# Mutations in a minibinder against a STAS domain-containing protein

The target was a STAS domain-containing protein from Pseudomonadota.

Target sequence: MQIKTDDYDITFDATTHVIICKGSLLLSGSDEYAPLLELMNQAAEQPIEELTLDVRGLEFLNSSGINTMTKFVINVRNKKNLQLAVIGYEQVPWQVRLLKNLQRLMPTLTLQLE

Starting binder sequence: QPLSEDRLDDLSPEVQEIIIDFLKELAEVAEEVDPFADIPSNELMDEFFDELFDRAENEEEVVRLIPRQRRRLRELERRYRRSQ

The predicted pose of the binder on its target:
Amino acid sequence: MQIKTDDYDITFDATTHVIICKGSLLLSGSDEYAPLLELMNQAAEQPIEELTLDVRGLEFLNSSGINTMTKFVINVRNKKNLQLAVIGYEQVPWQVRLLKNLQRLMPTLTLQLE
Amino acid sequence: QPLSEDRLDDLSPEVQEIIIDFLKELAEVAEEVDPFADIPSNELMDEFFDELFDRAENEEEVVRLIPRQRRRLRELERRYRRSQ
């Protein structure tokens, strides 16, 4: 599953069970983010025990994008048998802030800061 | 003693839902204030979680904290609308 434009590339790799986010996510509101949220939620519906969200490749993520990530994590936390890992760069302050807040929202997730 | 930052799941399902609903409201206001910057959503989430885990010692304090946080959020929204 993939949504790719000149500005961003969101891919679910079914072999590794990783959602890979690259580029700049600066869409104007939840309506425009709905297809990305659907891709991420479809990844969480796969018959898998572990799912990874990798945001290291994101240069920018706006408030509507943060809202979308929050909605995704709310959905995942409501699934009892799905483990979530999130990956970001320690040197990118907004990634660190986002992923730590997602961990506060879902305390069982695994946080990887590289 | 404040609640541990890793202990949202230790709260009752009812209180967890109250917190989740507030986080959805927070995100909607942050999106309205500045839909293109990451700072409002992240900063507001940081402040909320810090206050929650730094101050609340039990579920009753969490329940009392939420209306206060909601009023603060609505004041931020009103200030933004006045500046438009």

All structures were computed rather than measured, so every effect on binding is a prediction.

## 1. Variant at position 42

Tyrosine in place of Asn42 in the binder, compared with the starting design, produced looser predicted binding. From helix 2, the asparagine had hydrogen-bonded to the backbone of the target's Trp94 and lain against its Arg97 and Leu98. The variant could not be placed reliably, but an aromatic ring may have been too bulky here. The starting design remained the working design.

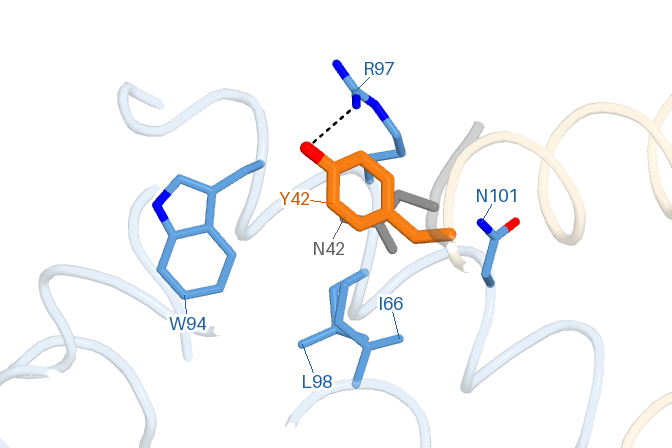
Tyrosine (orange) in place of Asn42 (gray), with target residues Ile66, Trp94, Arg97, Leu98 and Asn101 (blue). Each close-up shows one of several predicted models, with close polar atoms joined by dashes; a bond that most other predictions lack is treated as absent in the text.

## 2. Variant at position 37

The variant with serine in place of Ala37 was predicted to bind the target better. Both residues hydrogen-bonded to the target's Ser63 through the backbone of the loop preceding helix 2. Elsewhere, the binder's Asn42 lost contact with the target's Leu98 and Asn101. These contacts did not explain the gain, though serine often stabilizes the start of a helix. Ser37 was carried forward.

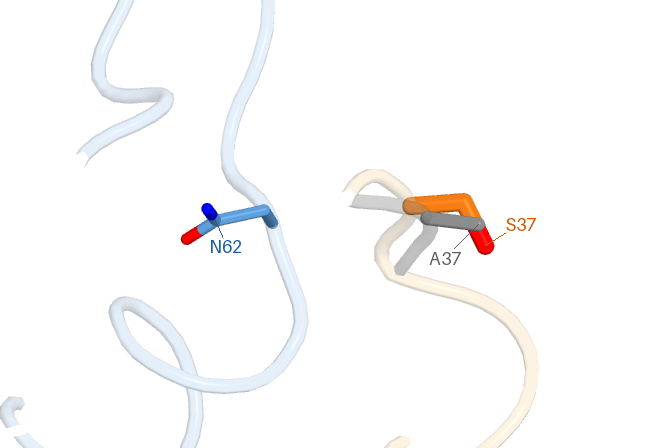
Serine in place of Ala37, with the target's Asn62.

## 3. Variant at positions 38 and 42

Lysine in place of Asp38, together with phenylalanine in place of Asn42, greatly weakened predicted binding. Both helix 2 residues made more contact than before: Lys38 with the target's Leu61, Ile66 and Trp94, and Phe42 with its Ile66, Trp94, Arg97 and Leu98. However, the binder's Ser41 and Phe49 lost packing, suggesting that the added bulk displaced the helix. Neither mutation could be blamed alone, and both were discarded.

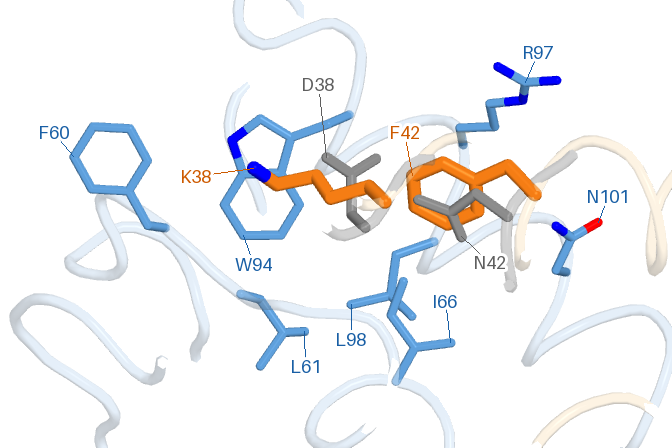
Lysine in place of Asp38 and phenylalanine in place of Asn42, with target residues including Leu61, Ile66, Trp94 and Arg97.

## 4. Variant at position 9

With glycine in place of Asp9, the modelled bond with the target was far weaker than in the working design. This loop aspartate had formed a salt bridge with the target's Arg77 and rested against its Pro107. No dependable arrangement emerged for the variant. Glycine presumably removed a charged anchor while making the loop more flexible, and Asp9 was retained.

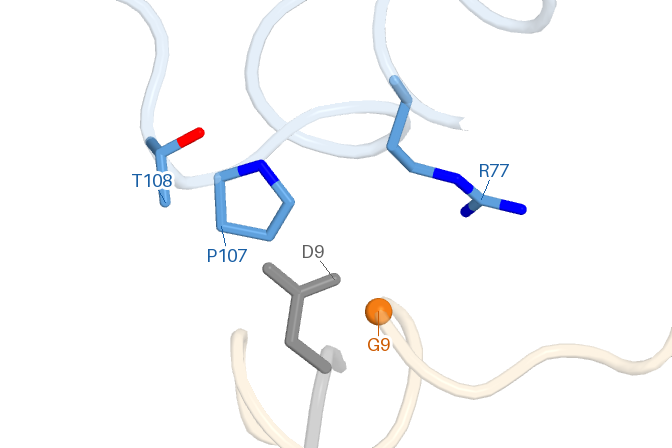
Glycine in place of Asp9, with the target's Arg77, Pro107 and Thr108.

## 5. Variant at position 8

With asparagine in place of Leu8, the predicted association seemed to deteriorate sharply. The leucine, in the same loop, had made a hydrophobic contact with the target's Leu105. The variant's position on the target was uncertain, but a polar amide would probably be a poor partner for that nonpolar side chain. Leu8 stayed.

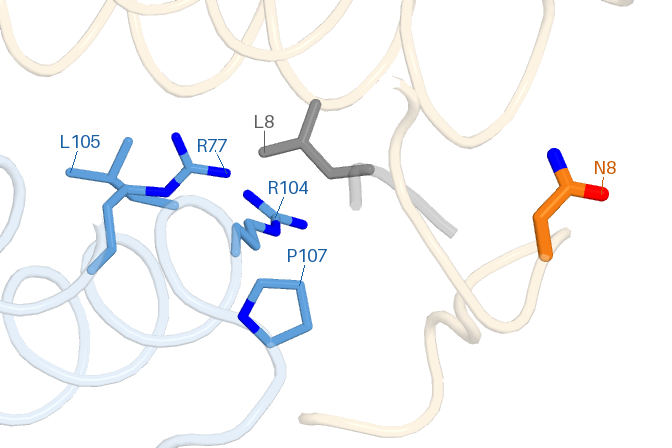
Asparagine in place of Leu8, laid onto the earlier design's pose, with the target's Arg77, Arg104, Leu105 and Pro107.

## 6. Variant at position 49

Isoleucine in place of Phe49, compared with the working design, produced much looser predicted binding. The ring had extended from helix 2 across the target's Asn101, Arg104 and Leu105. The variant gave no trustworthy complex to inspect. Isoleucine is also hydrophobic, so the loss suggested that the size and flat shape of the ring mattered. Phe49 was kept.

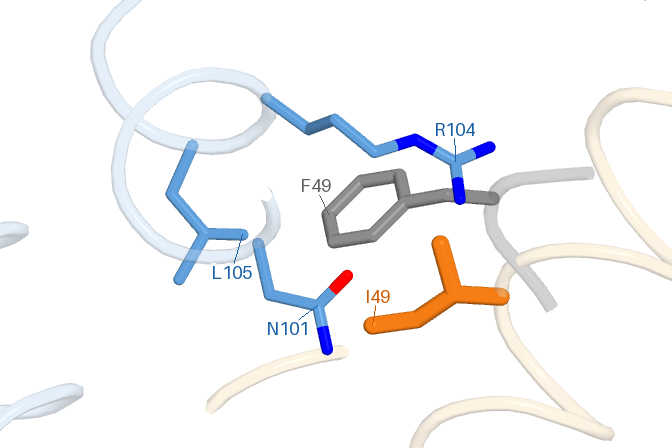
Isoleucine in place of Phe49, with the target's Asn101, Arg104 and Leu105.

## 7. Variant at position 45

The variant with lysine in place of Met45 was predicted to bind far worse. The methionine, one turn earlier in helix 2, had lain against the target's Asn101. How the variant would sit was unresolved. Lysine is similar in length but charged, and burying that charge at the interface would probably be costly. The mutation was dropped.

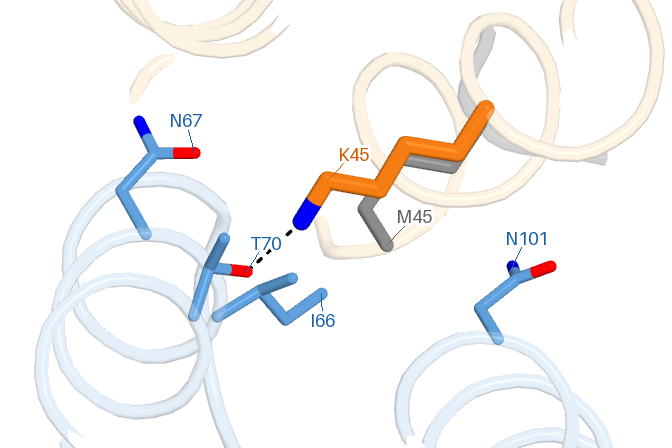
Lysine in place of Met45, with the target's Ile66, Asn67, Thr70 and Asn101.

## 8. Variant at position 27

Leucine in place of Ala27 greatly strengthened predicted binding. The alanine, in helix 1, had reached only the target's Asn67. Leucine gave up a backbone hydrogen bond to that residue but still touched it and extended to the target's Thr70. The binder's Leu23 also gained contact with the target's Thr70 and Leu105. The larger side chain probably filled a gap and seated the helix more closely. Leu27 joined Ser37 in the working design.

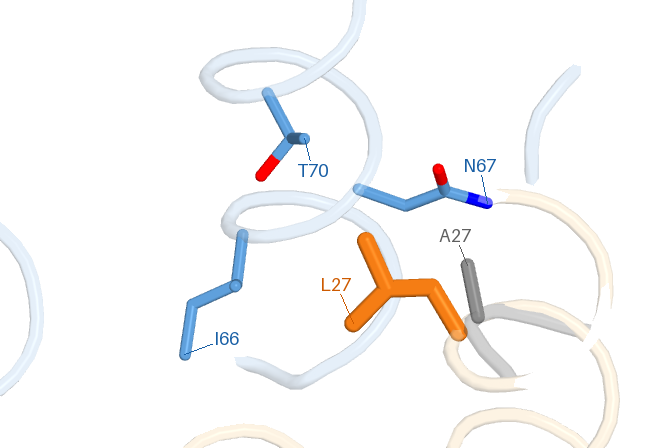
Leucine in place of Ala27, with the target's Ile66, Asn67 and Thr70.

## 9. Variant at position 42

With leucine in place of Asn42, the modelled bond was about as strong as in the working design. Where asparagine had met only the target's Arg97, leucine also reached its Ile66, Trp94 and Leu98. Meanwhile, the binder's Asp38 lost contact with Trp94, and its Phe49 traded packing against the target's Asn101 for a backbone hydrogen bond to Arg104. Gains and losses may have cancelled, and Asn42 stayed.

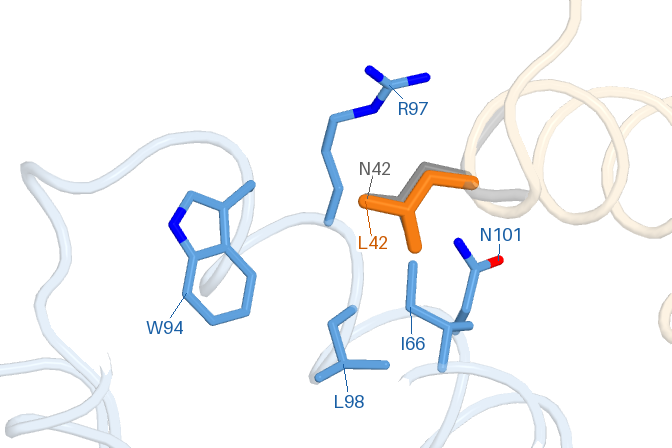
Leucine in place of Asn42, with the target's Ile66, Trp94, Arg97, Leu98 and Asn101.

## 10. Variant at position 20

With methionine in place of Ile20, the predicted association seemed to deteriorate. Both helix 1 residues touched the target's Ile74 and Arg77, and methionine also reached its Leu105. The binder's Glu5, however, lost its salt bridge with the target's Arg104. The flexible methionine may have fitted less snugly than the branched isoleucine, which was retained.

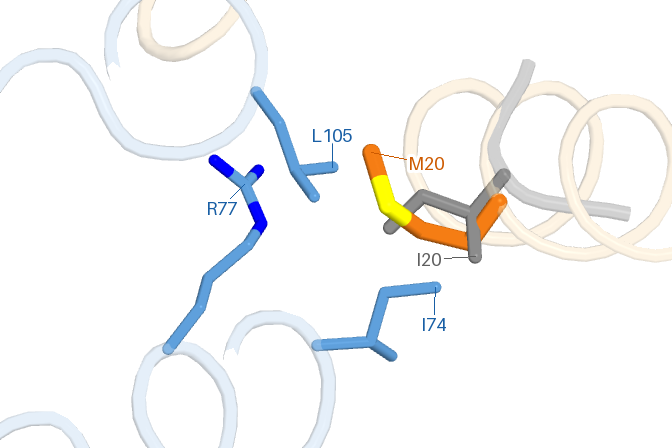
Methionine in place of Ile20, with the target's Ile74, Arg77 and Leu105.

## 11. Variant at position 42

Aspartate in place of Asn42, compared with the working design, produced much looser predicted binding. It formed a salt bridge with the target's Arg97, previously just a packing partner, and also touched its Ile66. Elsewhere, the binder's Glu5 and Leu23 lost contact with the target's Arg104 and Thr70, respectively. Placing a charge beside nonpolar residues probably cost more than the new salt bridge repaid. The variant was set aside.

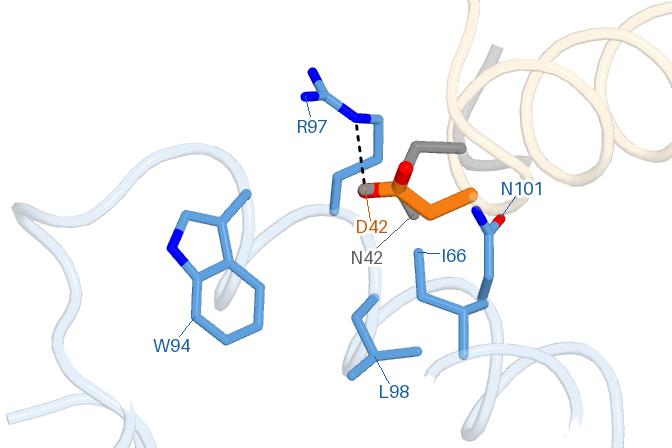
Aspartate in place of Asn42, with the target's Ile66, Trp94, Arg97, Leu98 and Asn101.

## 12. Variant at position 49

The variant with threonine in place of Phe49 was predicted to bind far worse. Threonine touched and hydrogen-bonded to the target's Arg104 but reached neither Asn101 nor Leu105, both of which the ring had covered. The binder's Glu5 and Leu23 again lost contacts. As with isoleucine, a smaller, branched side chain apparently could not span this surface, and Phe49 remained.

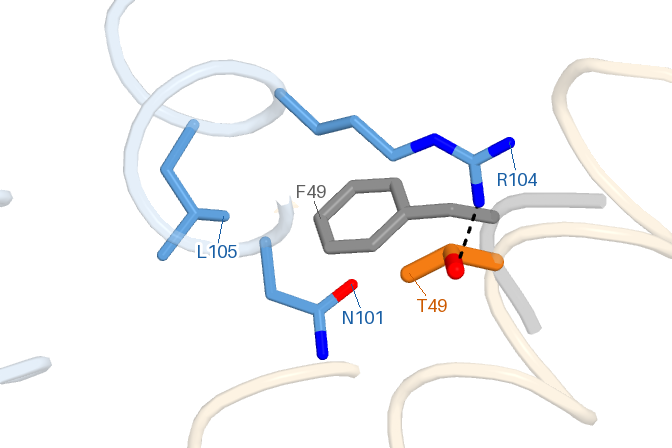
Threonine in place of Phe49, with the target's Asn101, Arg104 and Leu105.

## 13. Variant at positions 36 and 41

Glutamate in place of Phe36, together with alanine in place of Ser41, strengthened predicted binding. Loop position 36 only grazed the target's Leu26 and Asn62, before and after. In helix 2, alanine kept the serine's packing against the target's Ser63 and Ile66 and added a backbone hydrogen bond to Ser63, while the binder's Asp34 lost one. This variant alone could not apportion the credit, and both mutations entered the working design.

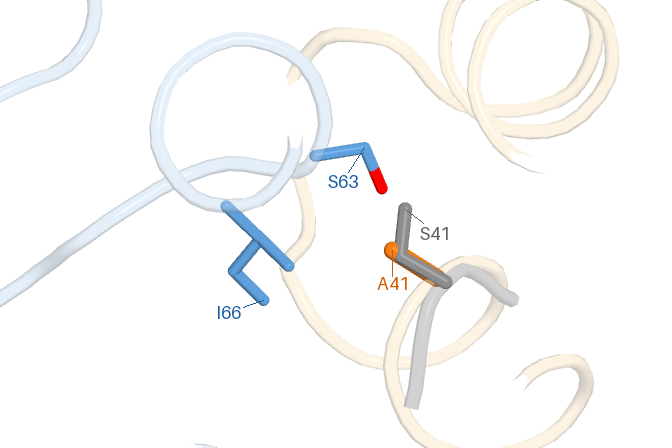
Alanine in place of Ser41, with the target's Ser63 and Ile66.

## 14. Variant at position 41

With serine in place of Ala41, the modelled bond was weaker than in the working design. Serine still touched the target's Ser63 and Ile66, but hydrogen-bonded to Ser63 through its side chain instead of its backbone. Because Glu36 remained, this reversal isolated a benefit from alanine, whose small nonpolar side chain and preference for helices probably suited this close contact. Ala41 was kept.

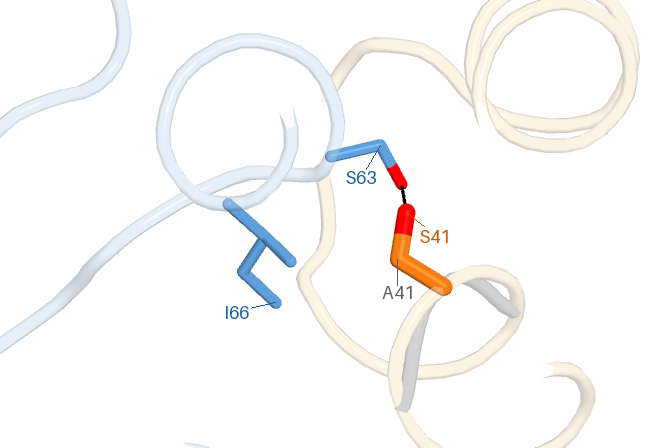
Serine in place of Ala41, with the target's Ser63 and Ile66.

## 15. Variant at position 42

With leucine in place of Asn42, now alongside Glu36 and Ala41, the predicted association seemed to hold. Leucine again added the target's Ile66, Trp94 and Leu98 to the existing contact with Arg97. The binder's Ala41 lost its hydrogen bond to the target's Ser63, and its Phe53 lost contact with Arg104. Extra packing here again appeared to be offset elsewhere, so the working design was unchanged.

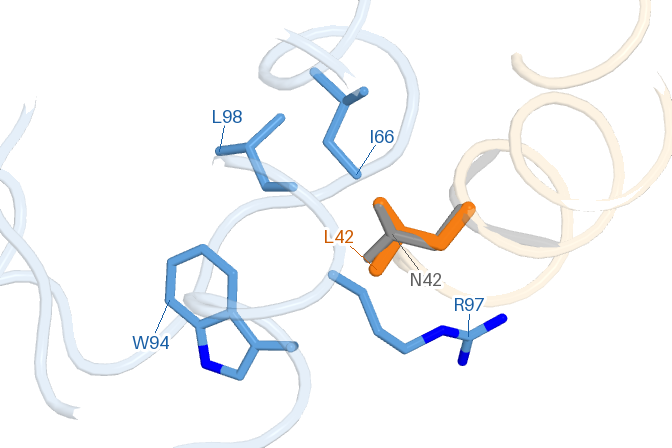
Leucine in place of Asn42, with the target's Ile66, Trp94, Arg97 and Leu98.

## 16. Variant at position 20

Methionine in place of Ile20, compared with the updated working design, produced looser predicted binding. It again added the target's Leu105 to the contacts with Ile74 and Arg77. This time no contact was lost elsewhere, so the broken Glu5 salt bridge seen earlier could not explain both results. A poorer fit of methionine itself remained plausible, and Ile20 stayed.

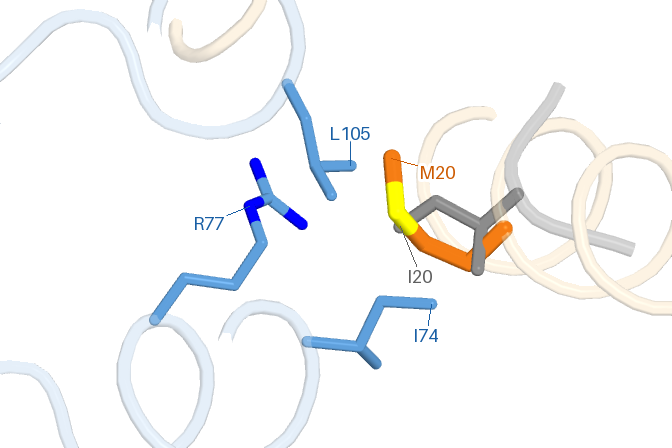
Methionine in place of Ile20, with the target's Ile74, Arg77 and Leu105.

## 17. Variant at position 41

The variant with proline in place of Ala41 was predicted to bind far worse. Proline still lay against the target's Ser63 and Ile66, but the backbone hydrogen bond to Ser63 disappeared, as did packing between the binder's Glu31 and the target's Asn67. Proline lacks an amide hydrogen, and its rigid ring may also have distorted the first turn of helix 2. It was not adopted.

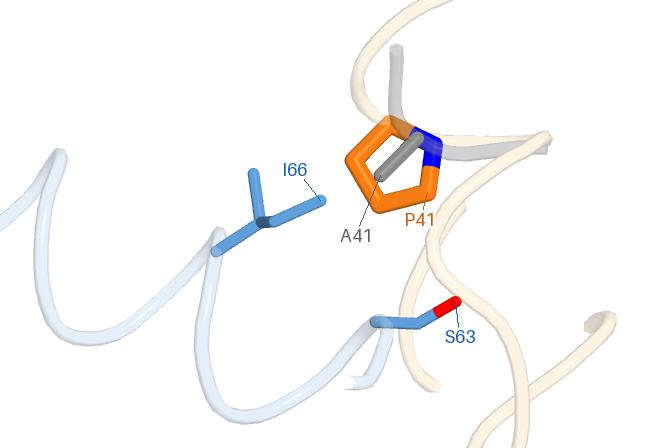
Proline in place of Ala41, with the target's Ser63 and Ile66.

## The final design and what the predictions favored

The best design was variant 13, which carried Leu27, Glu36, Ser37 and Ala41 and was predicted to bind far better than the starting design.

Final binder sequence: QPLSEDRLDDLSPEVQEIIIDFLKELLEVAEEVDPESDIPANELMDEFFDELFDRAENEEEVVRLIPRQRRRLRELERRYRRSQ

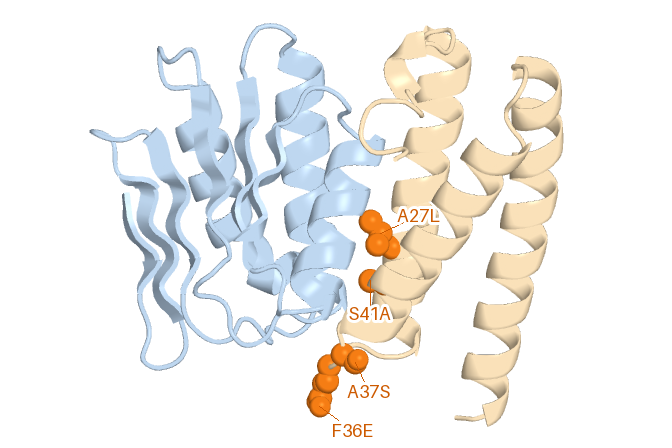
The final complex, with the target in pale blue, the binder in pale orange and the side chains that differ from the start as orange spheres.

The predictions favored nonpolar binder side chains matched in shape to their sites. These were leucine at 27 against the target's Asn67 and Thr70, isoleucine at 20 against Ile74 and Arg77, leucine at 8 against Leu105, methionine at 45 against Asn101, and phenylalanine at 49 across Asn101, Arg104 and Leu105. Near the target's Ser63, they favored serine at 37 and alanine at 41. The salt bridge from the binder's Asp9 to the target's Arg77 appeared important, whereas glutamate at 36 had no demonstrated benefit of its own.

Position 42 accepted asparagine or leucine, while aspartate and the variants with aromatic rings there fared worse. The predictions also argued against glycine at 9, polar or charged replacements at 8 and 45, smaller branched residues at 49, methionine at 20, and serine or proline at 41. Enlarging a side chain was favored where it seemed to fill a gap and bring its neighbours into contact as well, as at position 27.